# Designing a minibinder for a Synechococcus HPt domain

The target was an HPt domain-containing protein from Synechococcus sp. RSCCF101.

Target sequence: MLDPAIWQELRSLFEGDEAGLADLVRTFADDSQRTLDRLADPGLPAERWRAGLHRLRSASAGIGAAALSALCADLEAGEPPGPDCPGPLLERLRREREAALRALGGATGDPSETQETDPG

Starting binder: SRPERFIRKLRKAVRQGRRRLALRFVRFLLALAADEEEAGAGADGDDSFSPEQIEELRRLLELVQ

Predicted complex (target, then binder):
Amino acid sequence: MLDPAIWQELRSLFEGDEAGLADLVRTFADDSQRTLDRLADPGLPAERWRAGLHRLRSASAGIGAAALSALCADLEAGEPPGPDCPGPLLERLRREREAALRALGGATGDPSETQETDPG
Amino acid sequence: SRPERFIRKLRKAVRQGRRRLALRFVRFLLALAADEEEAGAGADGDDSFSPEQIEELRRLLELVQ
Repeated sequence: MLDPAIWQELRSLFEGDEAGLADLVRTFADDSQRTLDRLADPGLPAERWRAGLHRLRSASAGIGAAALSALCADLEAGEPPGPDCPGPLLERLRREREAALRALGGATGDPSETQETDPG
Repeated sequence: SRPERFIRKLRKAVRQGRRRLALRFVRFLLALAADEEEAGAGADGDDSFSPEQIEELRRLLELVQ
């Protein structure tokens, strides 16, 4: 679920630049996927686990994905799982990411990424 | 480039005195840049943050926090 105040504030910065806003969402989607893939890596040191969650928390907060950001904060404050058994935590993270992306797609009004680009 | 477009938006927020928005957005961009750095530039060179752009993000963060 998106924080509507945060999202509207961010959208206002992209006023008249629908392509840029779509790029922002796509960039978040790509970044969050890479982060989750890294967190799934067996043998990931605890330091990198916390750093990955911290970065995902910051990115999620910045785009208004409040639930995902809160989950990242909780996991960052807790004890990291063993690198070889992150499964349930990763499942929760993936679900919240998917929910955030679904909401972001709806909030941009058009899930298509092929809309016109802002000429600048 | 995509990083340039995002940085222009950030500069706009800073100029407008929208401190909370600018702080939130610069942290977002720094999180993206840090992730790209950890991935070892396996991405798209033109769509990656350059060292100069990362330096500007850090300067803007210091300015608004």

All structures and binding outcomes here were computed predictions, not measurements.

## The binder's second helix

The first design carried p.Leu32Ile, and its predicted interaction with the target benefited. Isoleucine lay against target Thr27 and Asp31, just as leucine had. Its branching may have fitted better, though the contacts did not show why. This design became the incumbent, the best so far and the base for further edits.

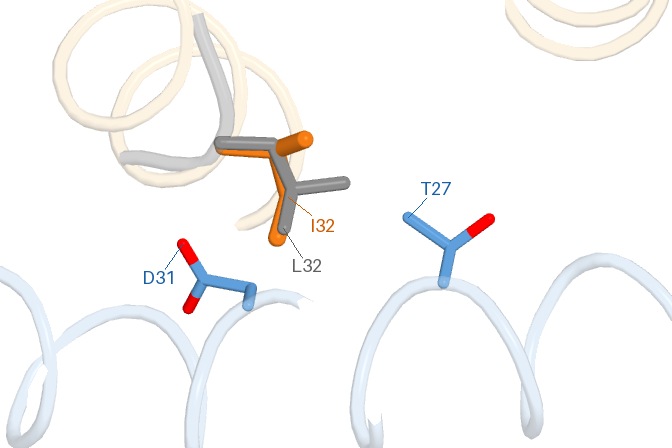
The p.Leu32Ile edit beside target Thr27 and Asp31, with the old side chain gray, the new one orange and target residues blue. Only one of the repeated predictions is pictured each time, with dashes for its possible hydrogen bonds; the text goes by what most predictions agree on, which may be fewer bonds.

With p.Arg24Lys, p.Phe28Tyr, p.Ala31Met and p.Ile32Lys, binding would probably have been severely compromised. The binder's new Tyr28 hydrogen-bonded to the backbone of target Phe28 but lost target Ile63, while its Lys32 sat near the like-charged target Arg34. Either could have contributed, and all four edits were dropped.

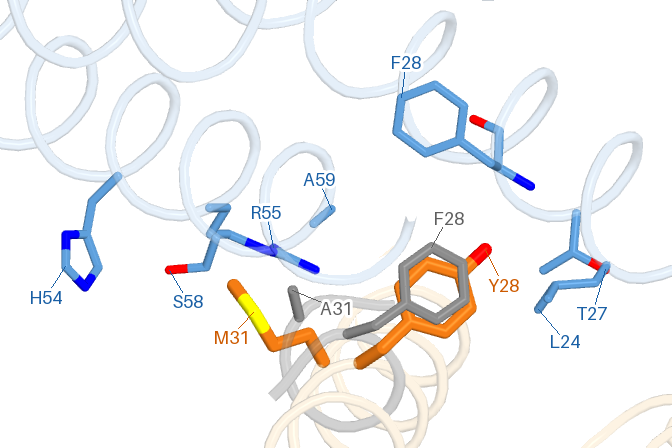
The p.Phe28Tyr and p.Ala31Met edits among target Leu24, Phe28, Arg55 and Ala59.

The pairing of p.Arg18Met and p.Glu38Asp was a predicted setback. In the binder's loop, Arg18 had hydrogen-bonded to target Ser12 and the backbone of target Glu9, which methionine did not. The shorter binder Asp38 kept a salt bridge to target Arg55 but no longer reached target Arg48.

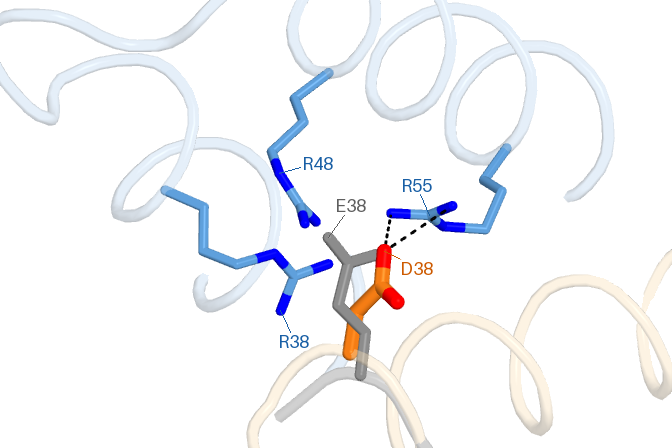
The p.Glu38Asp edit near target Arg38, Arg48 and Arg55.

## Around the target's Leu13

The modelled interaction suffered badly with p.Arg2Tyr and p.Leu21Lys. Binder position 2 gave up its hydrogen bond to target Thr27. Binder Lys21 gained one to target Ser12 but lost touch with target Leu10. A charge beside the target's leucines was plausibly costly, though that edit was never tried alone.

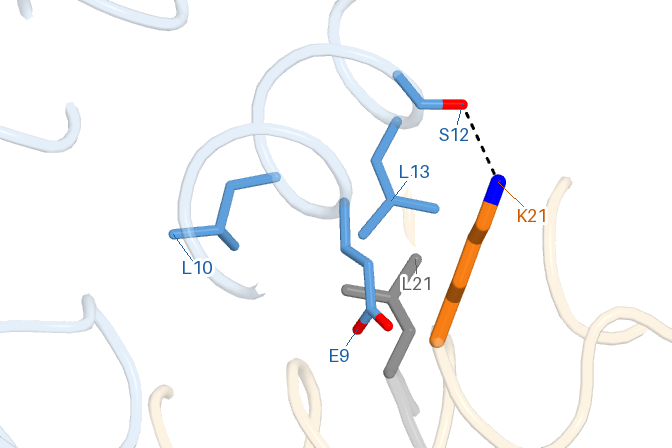
The p.Leu21Lys edit beside target Glu9, Leu10, Ser12 and Leu13.

On its own, p.Phe25Asp was expected to weaken binding sharply. The binder's ring had nestled among target Leu10, Leu13, Phe14 and Leu24, whereas aspartate only grazed target Leu10 and Gly62. Binder Phe6 and Phe28 lost hydrophobic contacts too. A small, charged side chain apparently could not fill this oily patch.

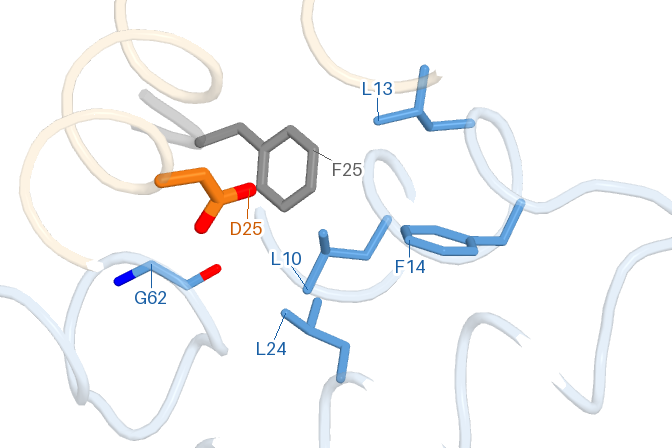
The p.Phe25Asp edit among target Leu10, Leu13, Phe14, Leu24 and Gly62.

Combining p.Arg18Leu, p.Phe25Val, p.Ala31Leu and p.Glu38Ser brought a predicted setback. Binder Val25 fell short of the patch, suggesting that size mattered as well as hydrophobicity. The hydrogen bonds at binder position 18 and salt bridges at 38 also disappeared, while binder Leu31 stayed against target Arg55 but left target Ala59.

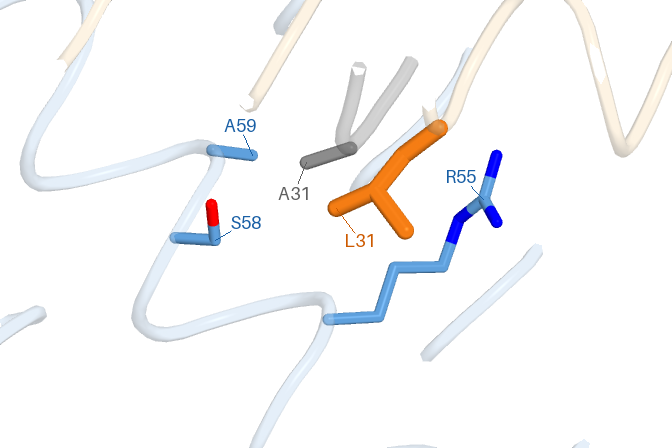
The p.Ala31Leu edit near target Arg55, Ser58 and Ala59.

The computed interaction suffered heavily with p.Lys9Val and p.Arg24Glu. Binder Val9 still touched target Leu13 and Phe14 but could not form lysine's salt bridge to target Asp17. Binder position 24 left target Ile6 for a salt bridge with target Arg57 and a hydrogen bond with target Ser58, gains that apparently did not cover the losses.

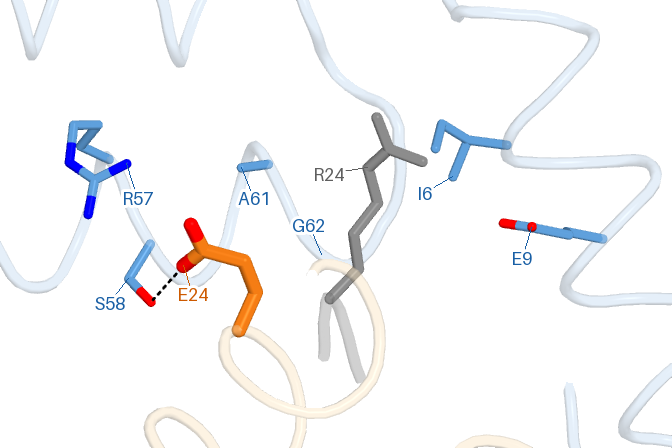
The p.Arg24Glu edit with target Ile6, Glu9, Arg57 and Ser58.

With p.Lys12Arg, binding would probably have been essentially untouched. The binder traded side-chain packing against target Leu13 for a hydrogen bond to its backbone, seemingly an even exchange. The incumbent stayed.

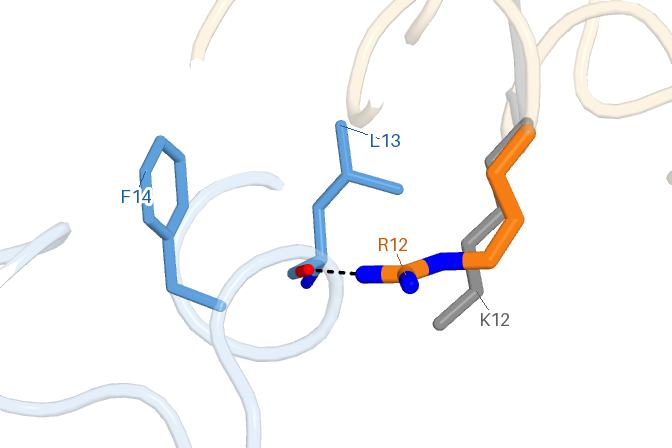
The p.Lys12Arg edit beside target Leu13 and Phe14.

## Across both binding helices

Together, p.Lys9His, p.Ala31Trp, p.Ile32Asn and p.Glu38Trp were a large predicted setback. Binder His9 hydrogen-bonded to target Asp17 and the backbone of target Leu13, and binder Trp31 spread over target His54, Arg55 and Ser58. However, binder Asn32 lost target Asp31, and binder Trp38 gave up the salt bridges to target Arg48 and Arg55. No single edit could be blamed.

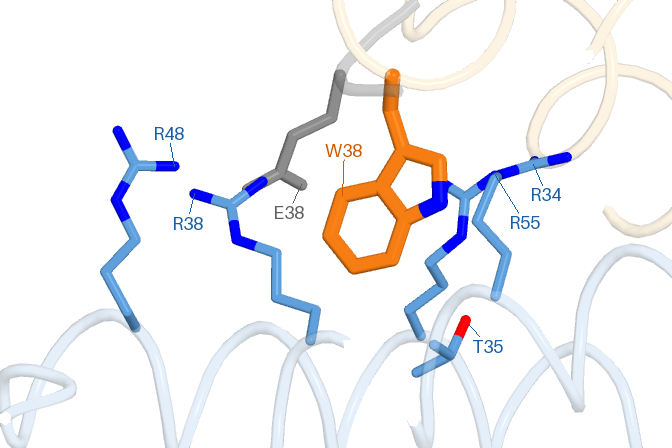
The p.Glu38Trp edit near target Thr35, Arg38, Arg48 and Arg55.

The modelled interaction was largely unaffected by p.Phe25Tyr. Tyrosine lost target Leu24 but still covered target Leu10, Leu13 and Phe14, suggesting that a large ring was what counted. The incumbent kept its phenylalanine.

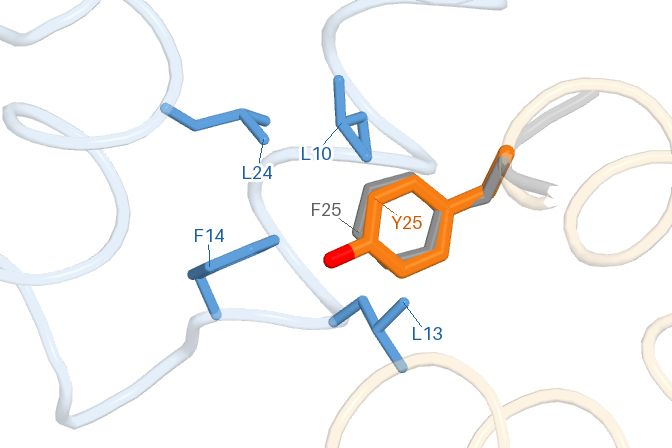
The p.Phe25Tyr edit among target Leu10, Leu13, Phe14 and Leu24.

With p.Gln16Leu and p.Phe28Leu, binding would probably have changed little, and neither edit was kept. Binder position 16 was peripheral before and after. Binder Leu28 lost target Phe28 but held target Leu24, Ala59 and Ile63 and added Gly62, so an aliphatic side chain seemed adequate there.

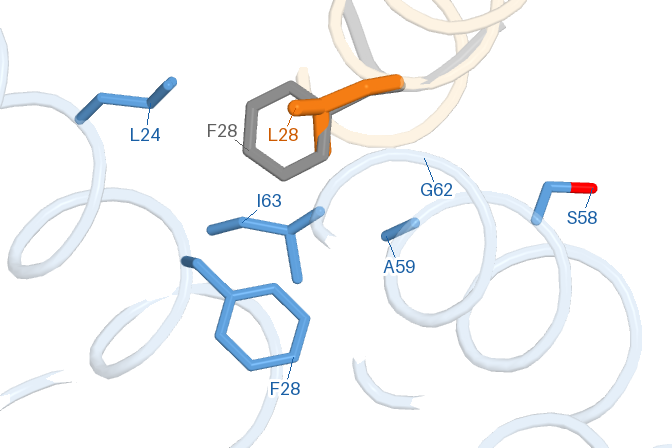
The p.Phe28Leu edit among target Leu24, Phe28, Ala59, Gly62 and Ile63.

The set of p.Arg5Lys, p.Phe25Tyr, p.Asp35Lys and p.Glu38Asp was predicted to be neutral and was not retained. Binder position 5 lost its salt bridges to target Asp17 and Asp23, and positions 35 and 38 lost theirs to the target's arginines. New hydrogen bonds from the binder's backbone to target Arg55 may have compensated, but the contacts did not fully explain the result.

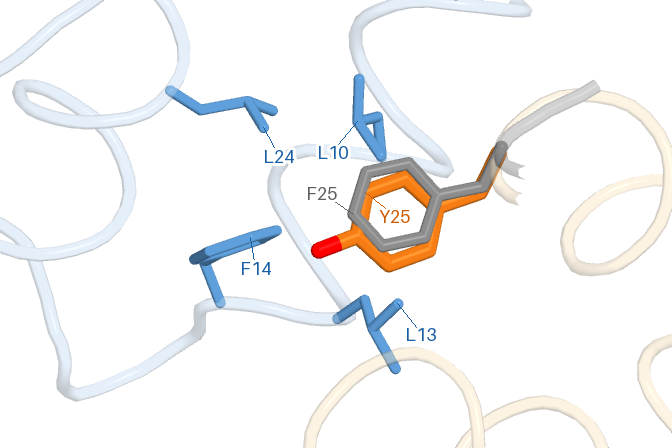
The p.Phe25Tyr edit, within this combination, beside target Leu10, Leu13 and Phe14.

The predicted interaction suffered with p.Ala13Val and p.Arg18Lys. Binder Val13 still touched target Leu13, but binder Lys12 and Leu21 no longer did. Despite keeping the charge, binder Lys18 made no lasting contact, hinting that arginine's hydrogen-bonding geometry mattered.

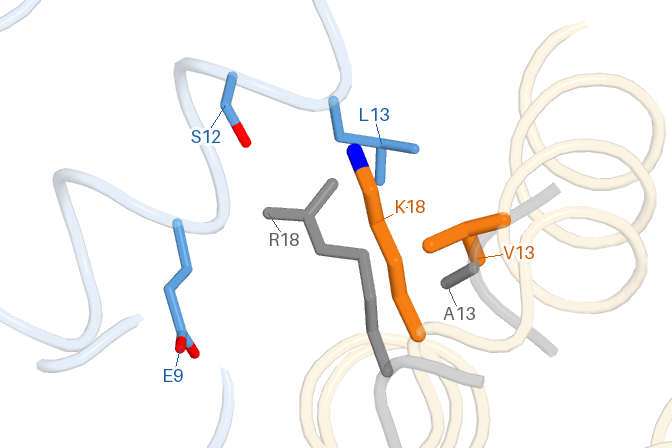
The p.Arg18Lys and p.Ala13Val edits near target Glu9, Ser12 and Leu13.

## The target's arginine cluster and Asp17

With p.Lys9His and p.Asp35Asn, binding would probably have been improved. Binder His9 replaced the salt bridge to target Asp17 with hydrogen bonds to that residue and the backbone of target Leu13. Binder Asp35 had paired with target Arg34 and Arg38 but sat near the like-charged target Asp31. Neutral asparagine, both a donor and an acceptor, hydrogen-bonded to target Asp31, Thr35, Arg38 and Arg55, plausibly suiting these mixed charges better. The edits shared the credit and entered the incumbent together.

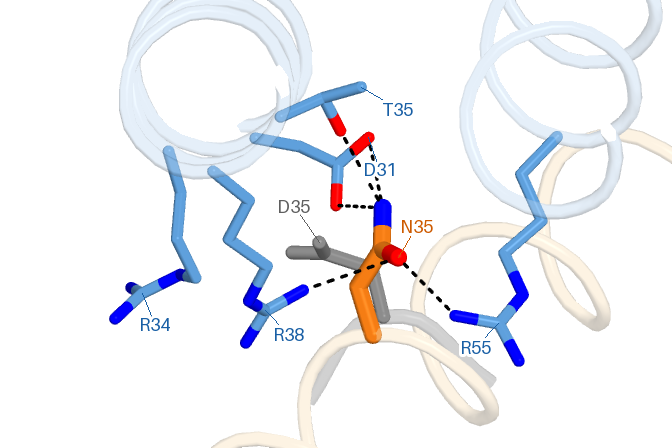
The p.Asp35Asn edit among target Asp31, Arg34, Thr35, Arg38 and Arg55.

Adding p.Ala39Asp, p.Ala41Leu, p.Ser48Thr and p.Ile54Thr gave a predicted improvement. Binder Ala39 had only brushed the target, but aspartate formed a salt bridge with target Arg38. Binder Leu41 reached target Arg34, where alanine had made no stable contact. Binder positions 48 and 54 stayed off the interface, so the new contacts were the likelier, though unproven, explanation. All four edits were carried forward.

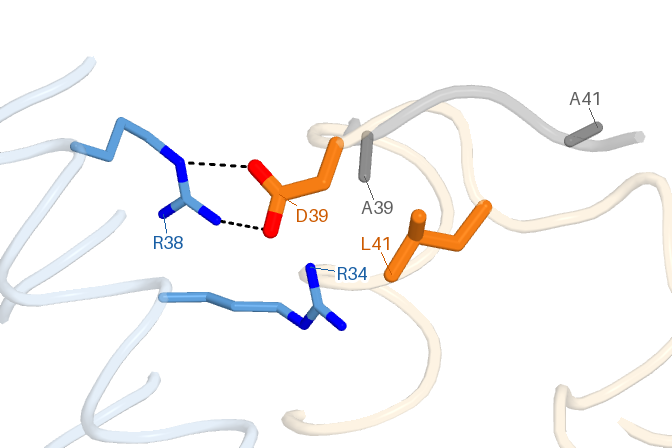
The p.Ala39Asp and p.Ala41Leu edits beside target Arg34 and Arg38.

The computed interaction suffered with p.Glu38Arg. The binder's glutamate had formed salt bridges with target Arg38, Arg48 and Arg55, and arginine put a positive charge among them instead. Repulsion was the likely cause, and binder Asn35 also lost its hydrogen bond to target Arg38. The incumbent stood.

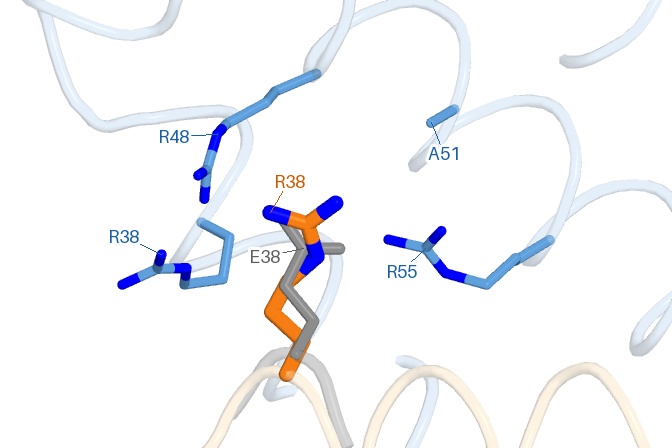
The p.Glu38Arg edit facing target Arg38, Arg48 and Arg55.

With p.His9Ile and p.Asn35Ala, binding would probably have been greatly compromised. Binder Ile9 still rested on target Leu13 and Phe14 but formed neither of histidine's hydrogen bonds, and binder Ala35 lost asparagine's polar network. Packing alone apparently could not replace these bonds, and both edits were dropped.

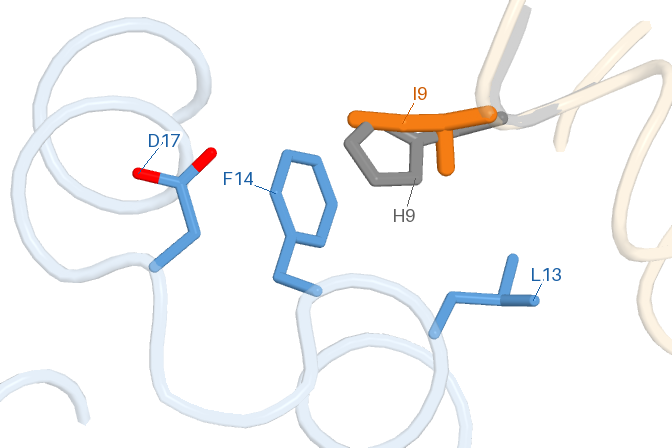
The p.His9Ile edit beside target Leu13, Phe14 and Asp17.

## The whole interface

The best design overall combined p.Lys9His, p.Leu32Ile, p.Asp35Asn, p.Ala39Asp, p.Ala41Leu, p.Ser48Thr and p.Ile54Thr. It was predicted to bind far better than the starting design, with a confidently modelled interface.

Final binder: SRPERFIRHLRKAVRQGRRRLALRFVRFLLAIAANEEEDGLGADGDDTFSPEQTEELRRLLELVQ

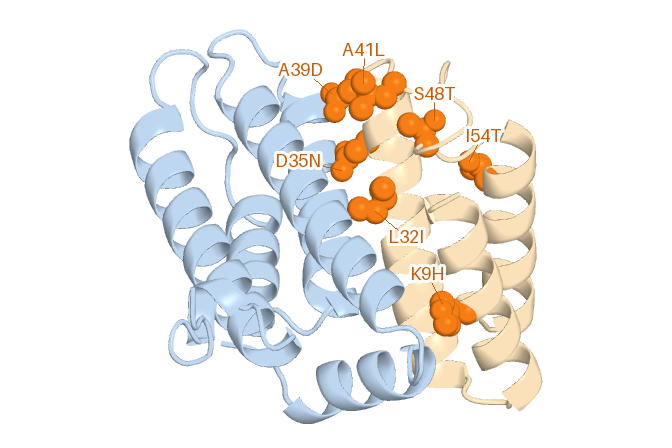
The final complex, with the target pale blue, the binder pale orange and side chains that differ from the start shown as orange spheres.

Against the target's hydrophobic patch around Leu10, Leu13, Phe14 and Leu24, the predictions favored an aromatic ring at binder position 25, flanked by Phe6 and Leu21. They accepted phenylalanine or leucine at binder position 28 and preferred isoleucine to leucine at 32.

At the polar edges, the favored binder had His9 facing target Asp17, Arg18 reaching target Glu9 and Ser12, and Asn35 between target Asp31 and the arginines. Acidic Glu38 and Asp39 on the binder complemented that arginine cluster, with its Leu41 resting on target Arg34. Most of these choices were tested only in combination.

The clearest things to avoid in the models were aspartate at binder position 25 and arginine at 38. More tentatively, the predictions disfavored lysine at binder positions 21 and 32, aliphatic residues at 9 and replacing the arginine at 18.